# Variants of a minibinder against DNA processing protein

The target is DNA processing protein.

Target sequence: MLPKYMNPATYTPDQLLGPLNAVERKHAPEHLYVAGDLGILQSGARVAIVGARQASPAGLARARKLAARLVREGAVVVSGLALGIDTAAHTAAIAAGGRTIAVIGTPLERAYPRENELLQARIASDHLLVSQFPPGTKTQRFHFPQRNRTMALISDATVIIEAGETSGSLSQGWEALRLGRLLYITHAVARDPALKWPASMLDYGARILSSASLGDFLDALPPREPVSVNAAVPF

Starting binder sequence: MTRIERERARLEKDKELYLKALVFYYMEMVANMGAGEDLDPEEDFQGFLEYLEEQREEVLEEIAERIEELKAEE

Predicted starting complex, target first:
């Protein structure tokens, strides 16, 4: 275990996000372990970009374009450091000169997938790396759907760029809807006749992201304003 | 169908879709995070079963709470 992760900066969700309501509390982790610049949480609306590990070239391009646009709008790109869409979103946000948050399914000292070890280290150093798993936790597979709930909780919006019928990113889409967070799915996914999941999510209030609706999406994001004088927001 | 009956049916379908998404994610992780990741397969699977049951219980509780809210609106 790297020494800097033996005693990481540790917070409750309430300390980072403000008081949680009852719906948010049900799946919120007890603690969040962080590395990097905590100020990023308050620097703009937080938009999770998620999707397939084996994404099409068109899906990867859409993720990169959205990430770069969000940076231009002052938003923060959130993802989970998985291969495919997640990696495309993180790297495009960084390349655009923006800030990004990675919410991971491992403790801070462990990288998964191994292909993203260097990217994770970059995010921990220059951006914000977040884990609900204490140092030394033995990583198990079910930690990754758990992580998706935490990513949805931290984010103001989730965008599913590309996902098959059995994609792990769907668990985050459902959690975003449960939390009452914004959930967007791309037009390409919404219109794919091979997929059954988009219709269900649209019925529950997911919205379609397209070039025509991008402005409405950006307008729906909450502003990130300074905490007012005398507000009780303990950290 | 009444309003409450429609909402209950919708929430039960949600429960199935949510729980199915968790199972699919676990299956995806089995495919992608294999033996070289220093996992004990039995411990990993047992942990998932406990997690899934916990989620099932929470979703059932949420459905019950939502139905009570709708009854109170009548």
């Amino acid at each position: 275990m790297l020494p800097k992760y033996m005693n990481p900066a540790t917070y409750t969700p309430d300390q980072l996000l403000g008081p949680l309501n009852a719906v948010e509390r049900k799946h919120a982790p007890e603690h969040l372990y962080v590395a990097g610049d905590l100020g990023i949480l308050q620097s703009g609306a937080r938009v999770a970009i998620v999707g397939a590990r084996q994404a099409s070239p068109a899906g990867l391009a859409r993720a990169r374009k959205l990430a770069a646009r969000l940076v231009r709008e002052g938003a923060v790109v959130v993802s989970g450091l998985a291969l495919g869409i997640d990696t495309a979103a993180h790297t495009a946000a960084i390349a655009a000169g923006g800030r990004t948050i990675a919410v991971i399914g491992t403790p801070l000292e462990r990288a998964y997938p191994r292909e993203n070890e260097l990217l994770q280290a970059r995010i921990a150093s220059d951006h914000l790396l977040v884990s609900q798993f204490p140092p030394g936790t033995k990583t198990q597979r079910f930690h990754f759907p758990q992580r998706n709930r935490t990513m949805a909780l931290i984010s103001d919006a989730t965008v599913i760029i590309e996902a098959g019928e059995t994609s792990g990113s769907l668990s985050q889409g459902w959690e975003a809807l449960r939390l009452g967070r914004l959930l967007y799915i791309t037009h390409a996914v919404a219109r794919d006749p091979a997929l059954k999941w988009p219709a269900s999510m649209l019925d529950y209030g997911a919205r379609i992201l397209s070039s025509a609706s991008l402005g409405d999406f950006l307008d729906a994001l909450p502003p990130r304003e300074p905490v007012s004088v005398n507000a009780a927001v303990p950290f | 169908m009444t309003r409450i009956e429609r909402e209950r049916a919708r929430l039960e379908k949600d429960k199935e879709l949510y729980l199915k998404a968790l199972v699919f994610y676990y299956m995806e992780m089995v495919a992608n995070m294999g033996a070289g990741e220093d996992l004990d397969p039995e411990e990993d699977f047992q942990g998932f079963l406990e997690y899934l049951e916990e989620q099932r219980e929470e979703v059932l509780e949420e459905i019950a709470e939502r139905i009570e809210e709708l009854k109170a609106e009548e």

All structures and binding outcomes here are computer predictions, not measurements.

## Trial 1: G47L

G47, in the binder's second helix, only grazes the target's F142. Bearing the G47L substitution, the binder is predicted to bind the target more strongly. The leucine rests against target Q140 and F142, probably covering a nonpolar surface that glycine, with no side chain, leaves open. Leucine also suits a helix better. G47L is carried forward into the running best.

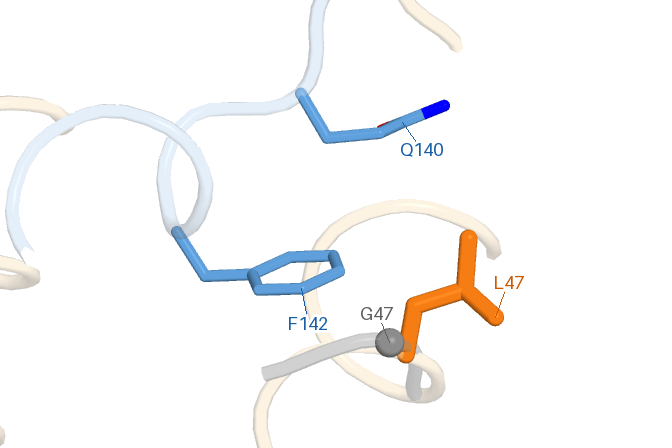
G47L beside target Q140 and F142, with the old residue in gray, the new side chain in orange and the target's residues in blue. These views use one predicted model apiece and draw its polar contacts as dashes; the text goes by what most predictions agree on, which may be fewer bonds.

## Trial 2: F48R

The binder's next residue, F48, also lies against target F142. Relative to the running best, F48R greatly weakens the predicted association. The variant cannot be placed reliably on the target, so its contacts are unknown. A charged, flexible arginine is probably a poor substitute where two aromatic rings meet.

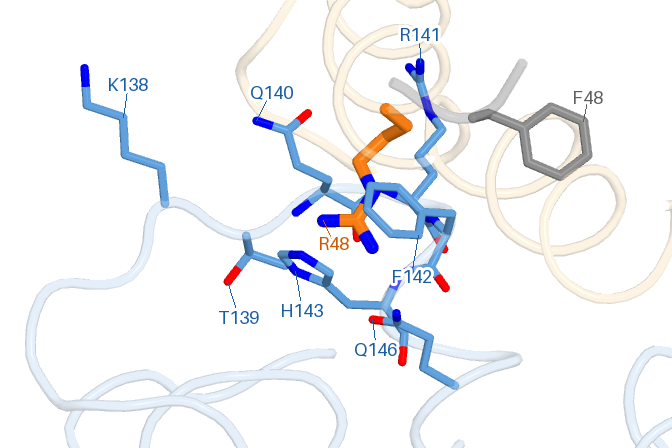
F48R overlaid on the earlier pose, near target Q140, R141, F142 and Q146.

## Trial 3: Q55K

Q55, farther along the binder's second helix, hydrogen-bonds to target R149. Per the model, Q55K probably lowers affinity for the target. The lysine puts a positive charge next to that of R149, likely trading a hydrogen bond for repulsion.

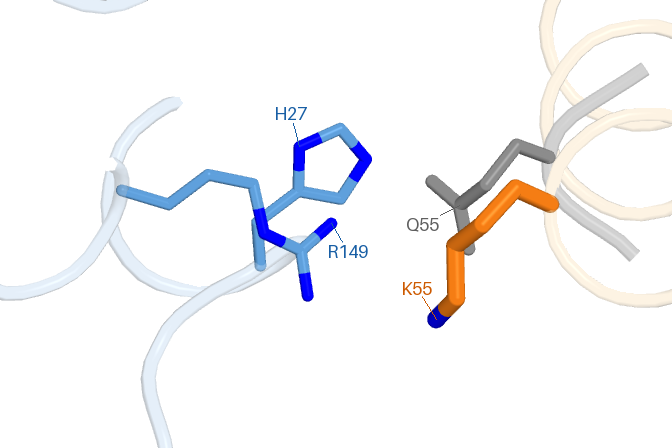
Q55K with target H27 and R149.

## Trial 4: Y51I

The binder's Y51, in the second helix, leans on target F142 and Q146 and hydrogen-bonds to R149. With Y51I installed, the design is expected to be a far inferior binder. No dependable bound structure emerges. The short, branched isoleucine presumably replaces neither the broad ring nor its hydrogen-bonding hydroxyl.

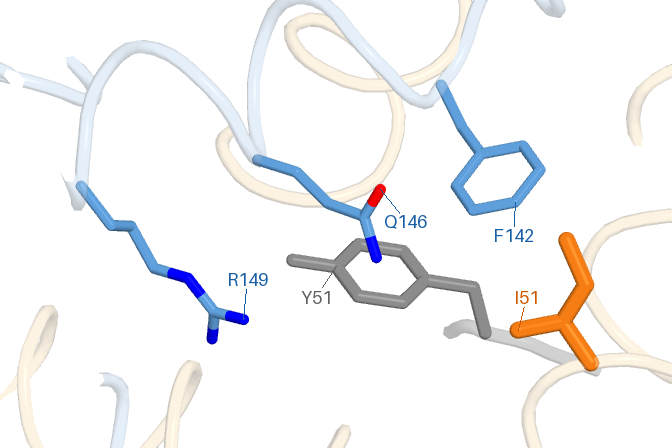
Y51I overlaid on the earlier pose, with target F142, Q146 and R149.

## Trial 5: M29Y

M29, in the binder's first helix, nestles among target Y112, R141 and F144, and makes a backbone hydrogen bond to R141. Bearing M29Y, the binder is predicted to bind much less strongly. The model finds no convincing placement for it. A rigid ring may be too bulky for a space that a slender, flexible chain can thread.

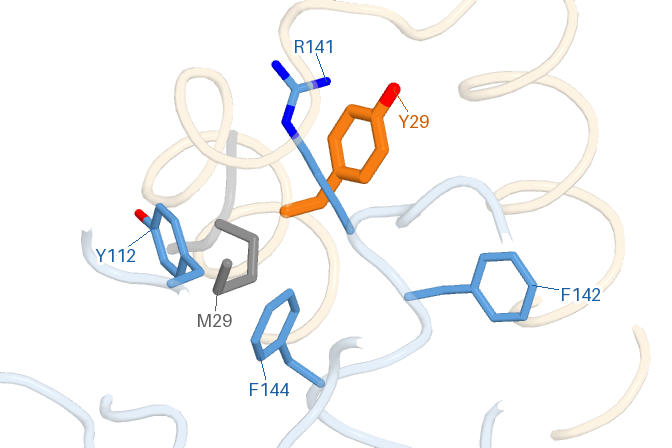
M29Y overlaid on the earlier pose, among target Y112, R141, F142 and F144.

## Trial 6: V30Y

V30, near the end of the binder's first helix, touches target R141. Relative to the running best, V30Y sharply weakens the modelled association. The tyrosine reaches no new partner beyond R141. Elsewhere, binder L39 gains contact with target Q140, while binder Y51 loses its hydrogen bond to target R149. The larger ring may shift how the binder sits.

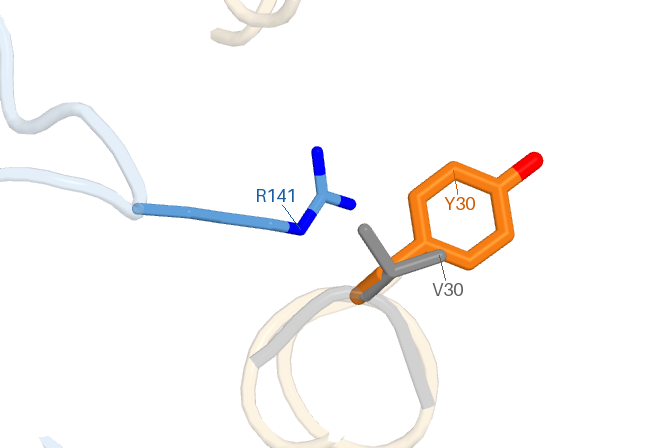
V30Y beside target R141.

## Trial 7: F48W

This change enlarges the binder ring that meets target F142. Per the model, F48W probably lowers affinity. The tryptophan keeps F142 and adds target P145, but the binder's first helix both gains and loses contacts: L11 reaches target Y204, for instance, while L17 and A21 part from target W174 and S171. Fitting the extra bulk may cost this design packing elsewhere.

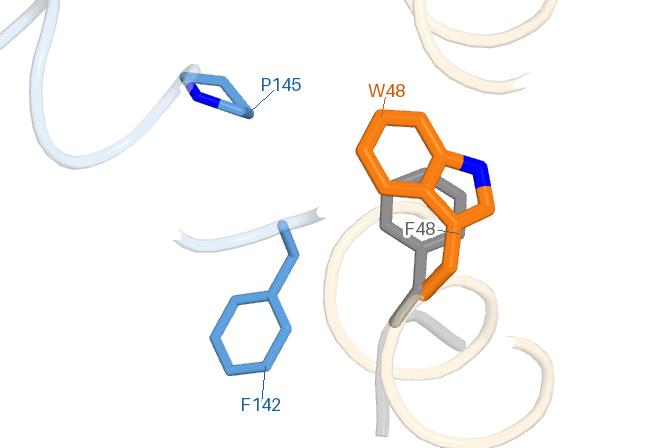
F48W with target F142 and P145.

## Trial 8: R10K

R10, early in the binder's first helix, just brushes target Y204. With R10K installed, the design is expected to be a roughly equivalent binder. Lysine keeps the positive charge and the same faint contact, so there is probably little to distinguish the two. The running best still carries only G47L.

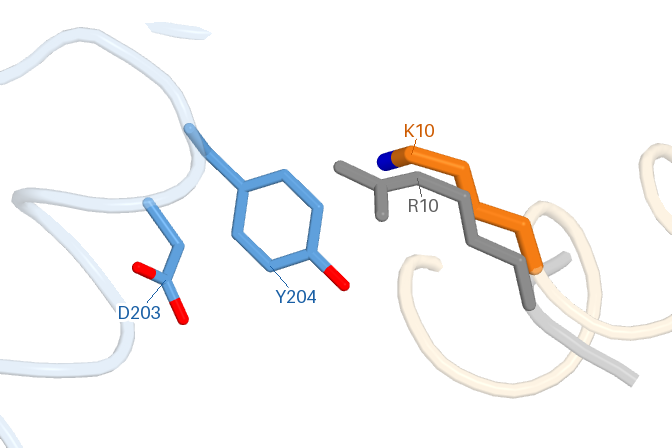
R10K near target D203 and Y204.

## Trial 9: Y25A

Y25, in the binder's first helix, contacts target F144, P145, N148 and G168 and hydrogen-bonds to R147. Bearing Y25A, the binder is predicted to bind more strongly.

Alanine retains only target P145 and G168, and binder M29 loses its backbone hydrogen bond to target R141, so the contacts do not explain the gain. Perhaps tyrosine crowds this spot, or alanine steadies the helix. A residue with many contacts is not necessarily the best fit. Y25A joins G47L in the running best.

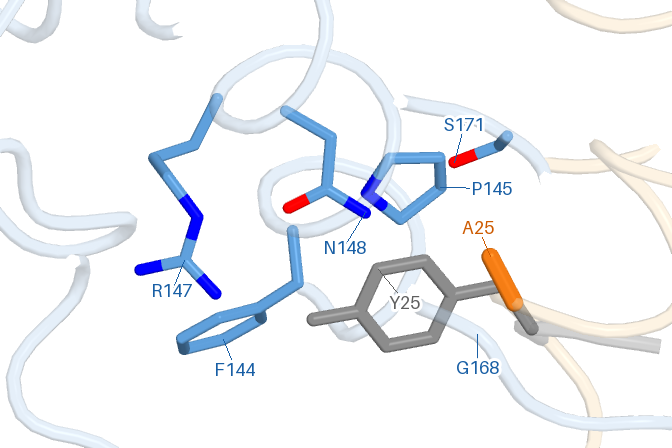
Y25A with target F144, P145, R147, N148 and G168.

## Trial 10: D14F

D14, in the binder's first helix, touches target Y204 and hydrogen-bonds to it. Relative to the running best, D14F strengthens the computed association.

The phenylalanine settles against target W174, L177, R178 and Y204, with a backbone hydrogen bond to Y204. Aromatic rings, a leucine and an arginine's hydrocarbon stem make a largely nonpolar patch, which likely suits a ring better than a carboxylate that is costly to remove from water. The running best now carries G47L, Y25A and D14F.

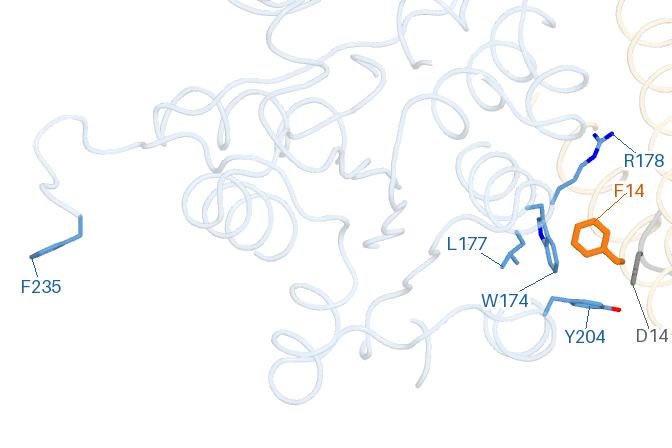
D14F among target W174, L177, R178 and Y204.

## Trial 11: F24E

The binder's F24, in the first helix, rests on T166 in a target loop. Per the model, F24E probably leaves affinity about the same. Glutamate also touches T166, suggesting that this contact needs no aromatic ring. The change is not kept.

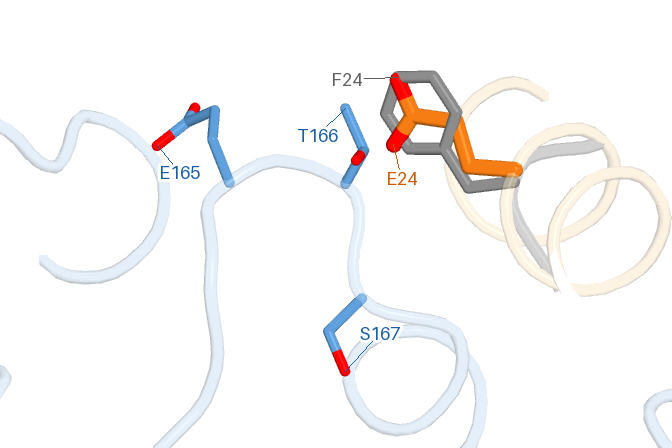
F24E beside target E165, T166 and S167.

## Trial 12: M29E

In the running best, binder M29 still lies among target Y112, R141 and F144. With M29E installed, the design is expected to bind about equally well. Glutamate stays against R141 and F144, hydrogen-bonds to Y112 and forms a salt bridge with target R53. These polar gains may only offset the cost of partly burying a charge. Unlike tyrosine, tried in an earlier design, glutamate shares methionine's flexible reach, which may be why it fits. M29 stays.

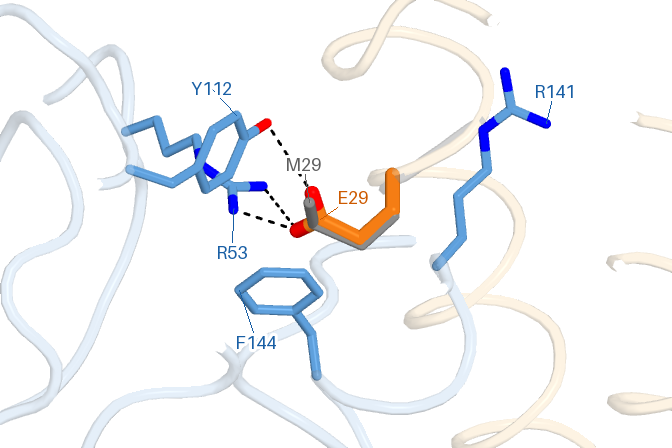
M29E with target R53, Y112, R141 and F144.

## Trial 13: F24V

Here a small, branched side chain replaces the binder ring on target T166. Bearing F24V, the binder is predicted to bind with essentially unchanged strength. Valine maintains the contact, as glutamate does, so the position appears tolerant of both size and charge. F24 is retained.

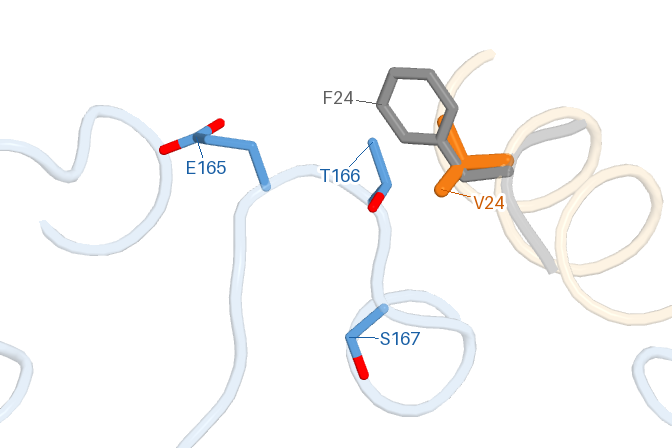
F24V beside target E165, T166 and S167.

## Trial 14: F48W

Binder F48, still against target F142, is changed to tryptophan again, now alongside A25 and F14. Relative to the running best, F48W hardly alters the predicted association. The tryptophan touches only F142, and binder A21 loses contact with target S171. The contrast with trial 7 suggests that the cost of a larger ring depends on the rest of the binder. The change is set aside.

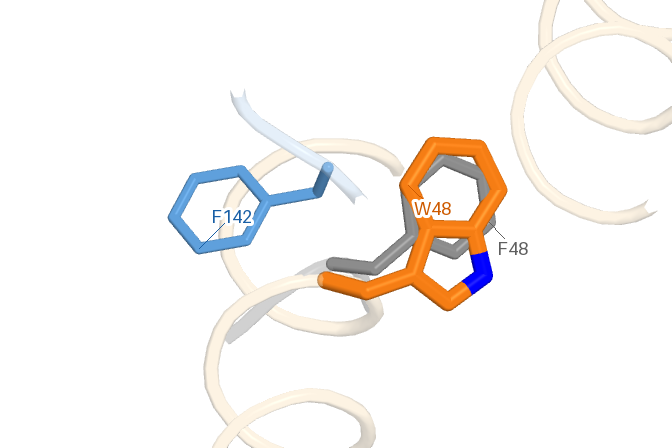
F48W with target F142.

## Trial 15: R10K

Binder R10 now lies against target Y204 and hydrogen-bonds to it through the backbone. Per the model, R10K probably has little effect on affinity. Lysine preserves both interactions and adds a hydrogen bond to the backbone of target D203, which may be worth little in competition with water. R10 stays.

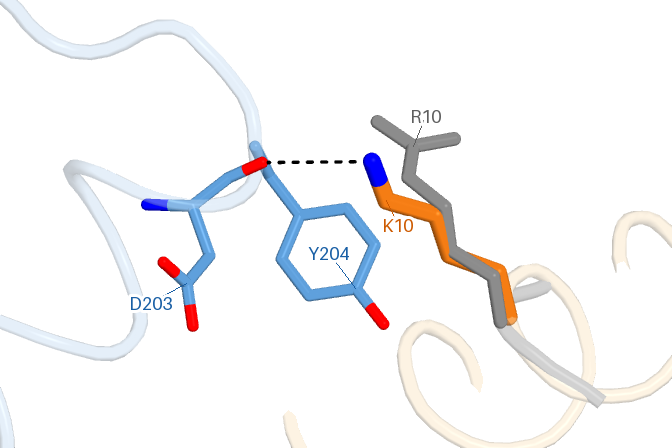
R10K with target D203 and Y204.

## Trial 16: L22V

L22, in the binder's first helix, makes glancing contact with target P145, S171 and E175. With L22V installed, the design is expected to be a comparable binder. Valine still skims P145 and S171 but falls short of E175, a contact probably too light to matter. The change is not adopted.

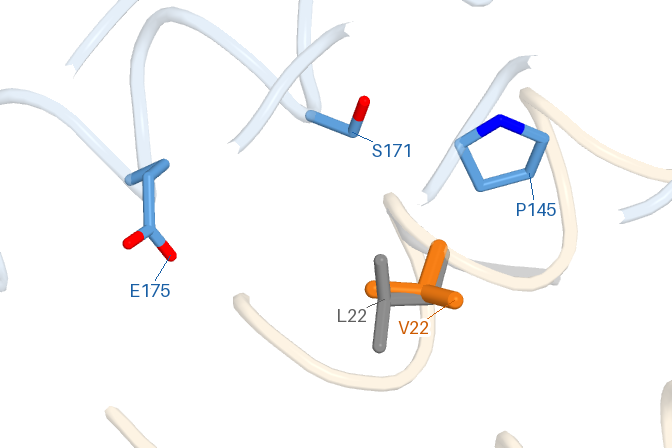
L22V near target P145, S171 and E175.

## Trial 17: L39V

L39, in the loop between the binder's helices, sits against target Q140 and R141. Bearing L39V, the binder is predicted to bind about as strongly as before. Valine keeps R141 but gives up Q140, and binder M33 loses target T139. Those contacts seem dispensable, and the running best stands.

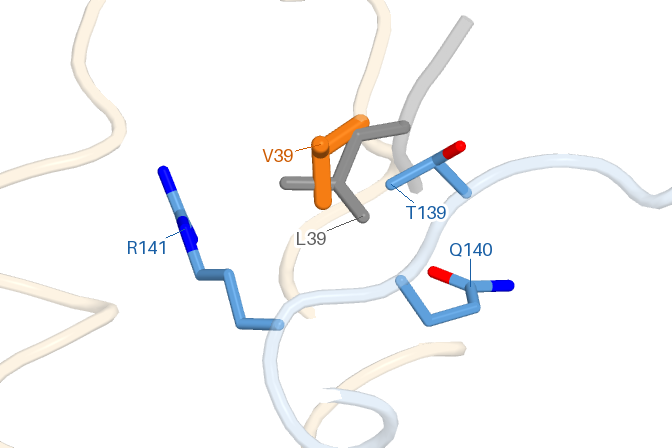
L39V with target T139, Q140 and R141.

## The overall best design

The best design combines D14F, Y25A and G47L. It is predicted to bind far better than the starting design, and its interface is modelled with confidence.

Final binder sequence: MTRIERERARLEKFKELYLKALVFAYMEMVANMGAGEDLDPEEDFQLFLEYLEEQREEVLEEIAERIEELKAEE

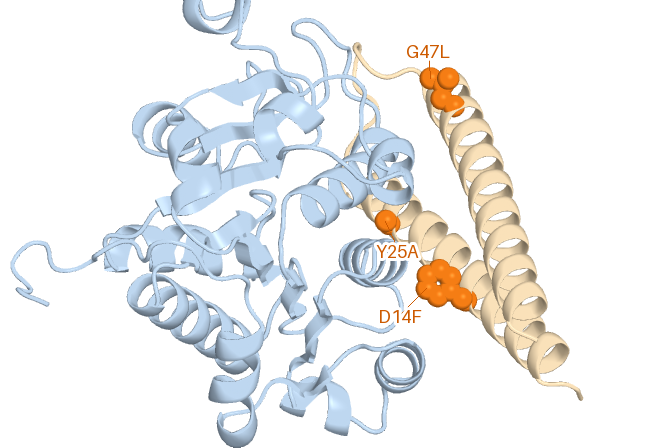
The whole final complex, with the target in pale blue, the binder in pale orange and the changed side chains F14, A25 and L47 as orange spheres.

## What this target wants from a binder

The predictions favor nonpolar coverage of two target patches. Around target F142, they favor leucine at binder position 47, phenylalanine at 48 and tyrosine at 51. At target W174, L177 and Y204, they prefer phenylalanine to aspartate at binder position 14.

Elsewhere, fit appears to count for more than size. Binder position 25, facing target P145 and G168, does better with alanine than tyrosine. Beside target R141, binder position 29 accepts flexible methionine or glutamate, and position 30 suits a compact valine. Near target R149, a neutral, hydrogen-bonding glutamine is favored at binder position 55. Binder positions 10, 22, 24 and 39 tolerate the changes tried, though only 24 is tested with very different chemistries.

In the binder, the predictions argue against tyrosine at 25, 29 or 30, a positive charge at 48 or 55, and isoleucine in place of the ring at 51. Tryptophan at 48 is neutral at best.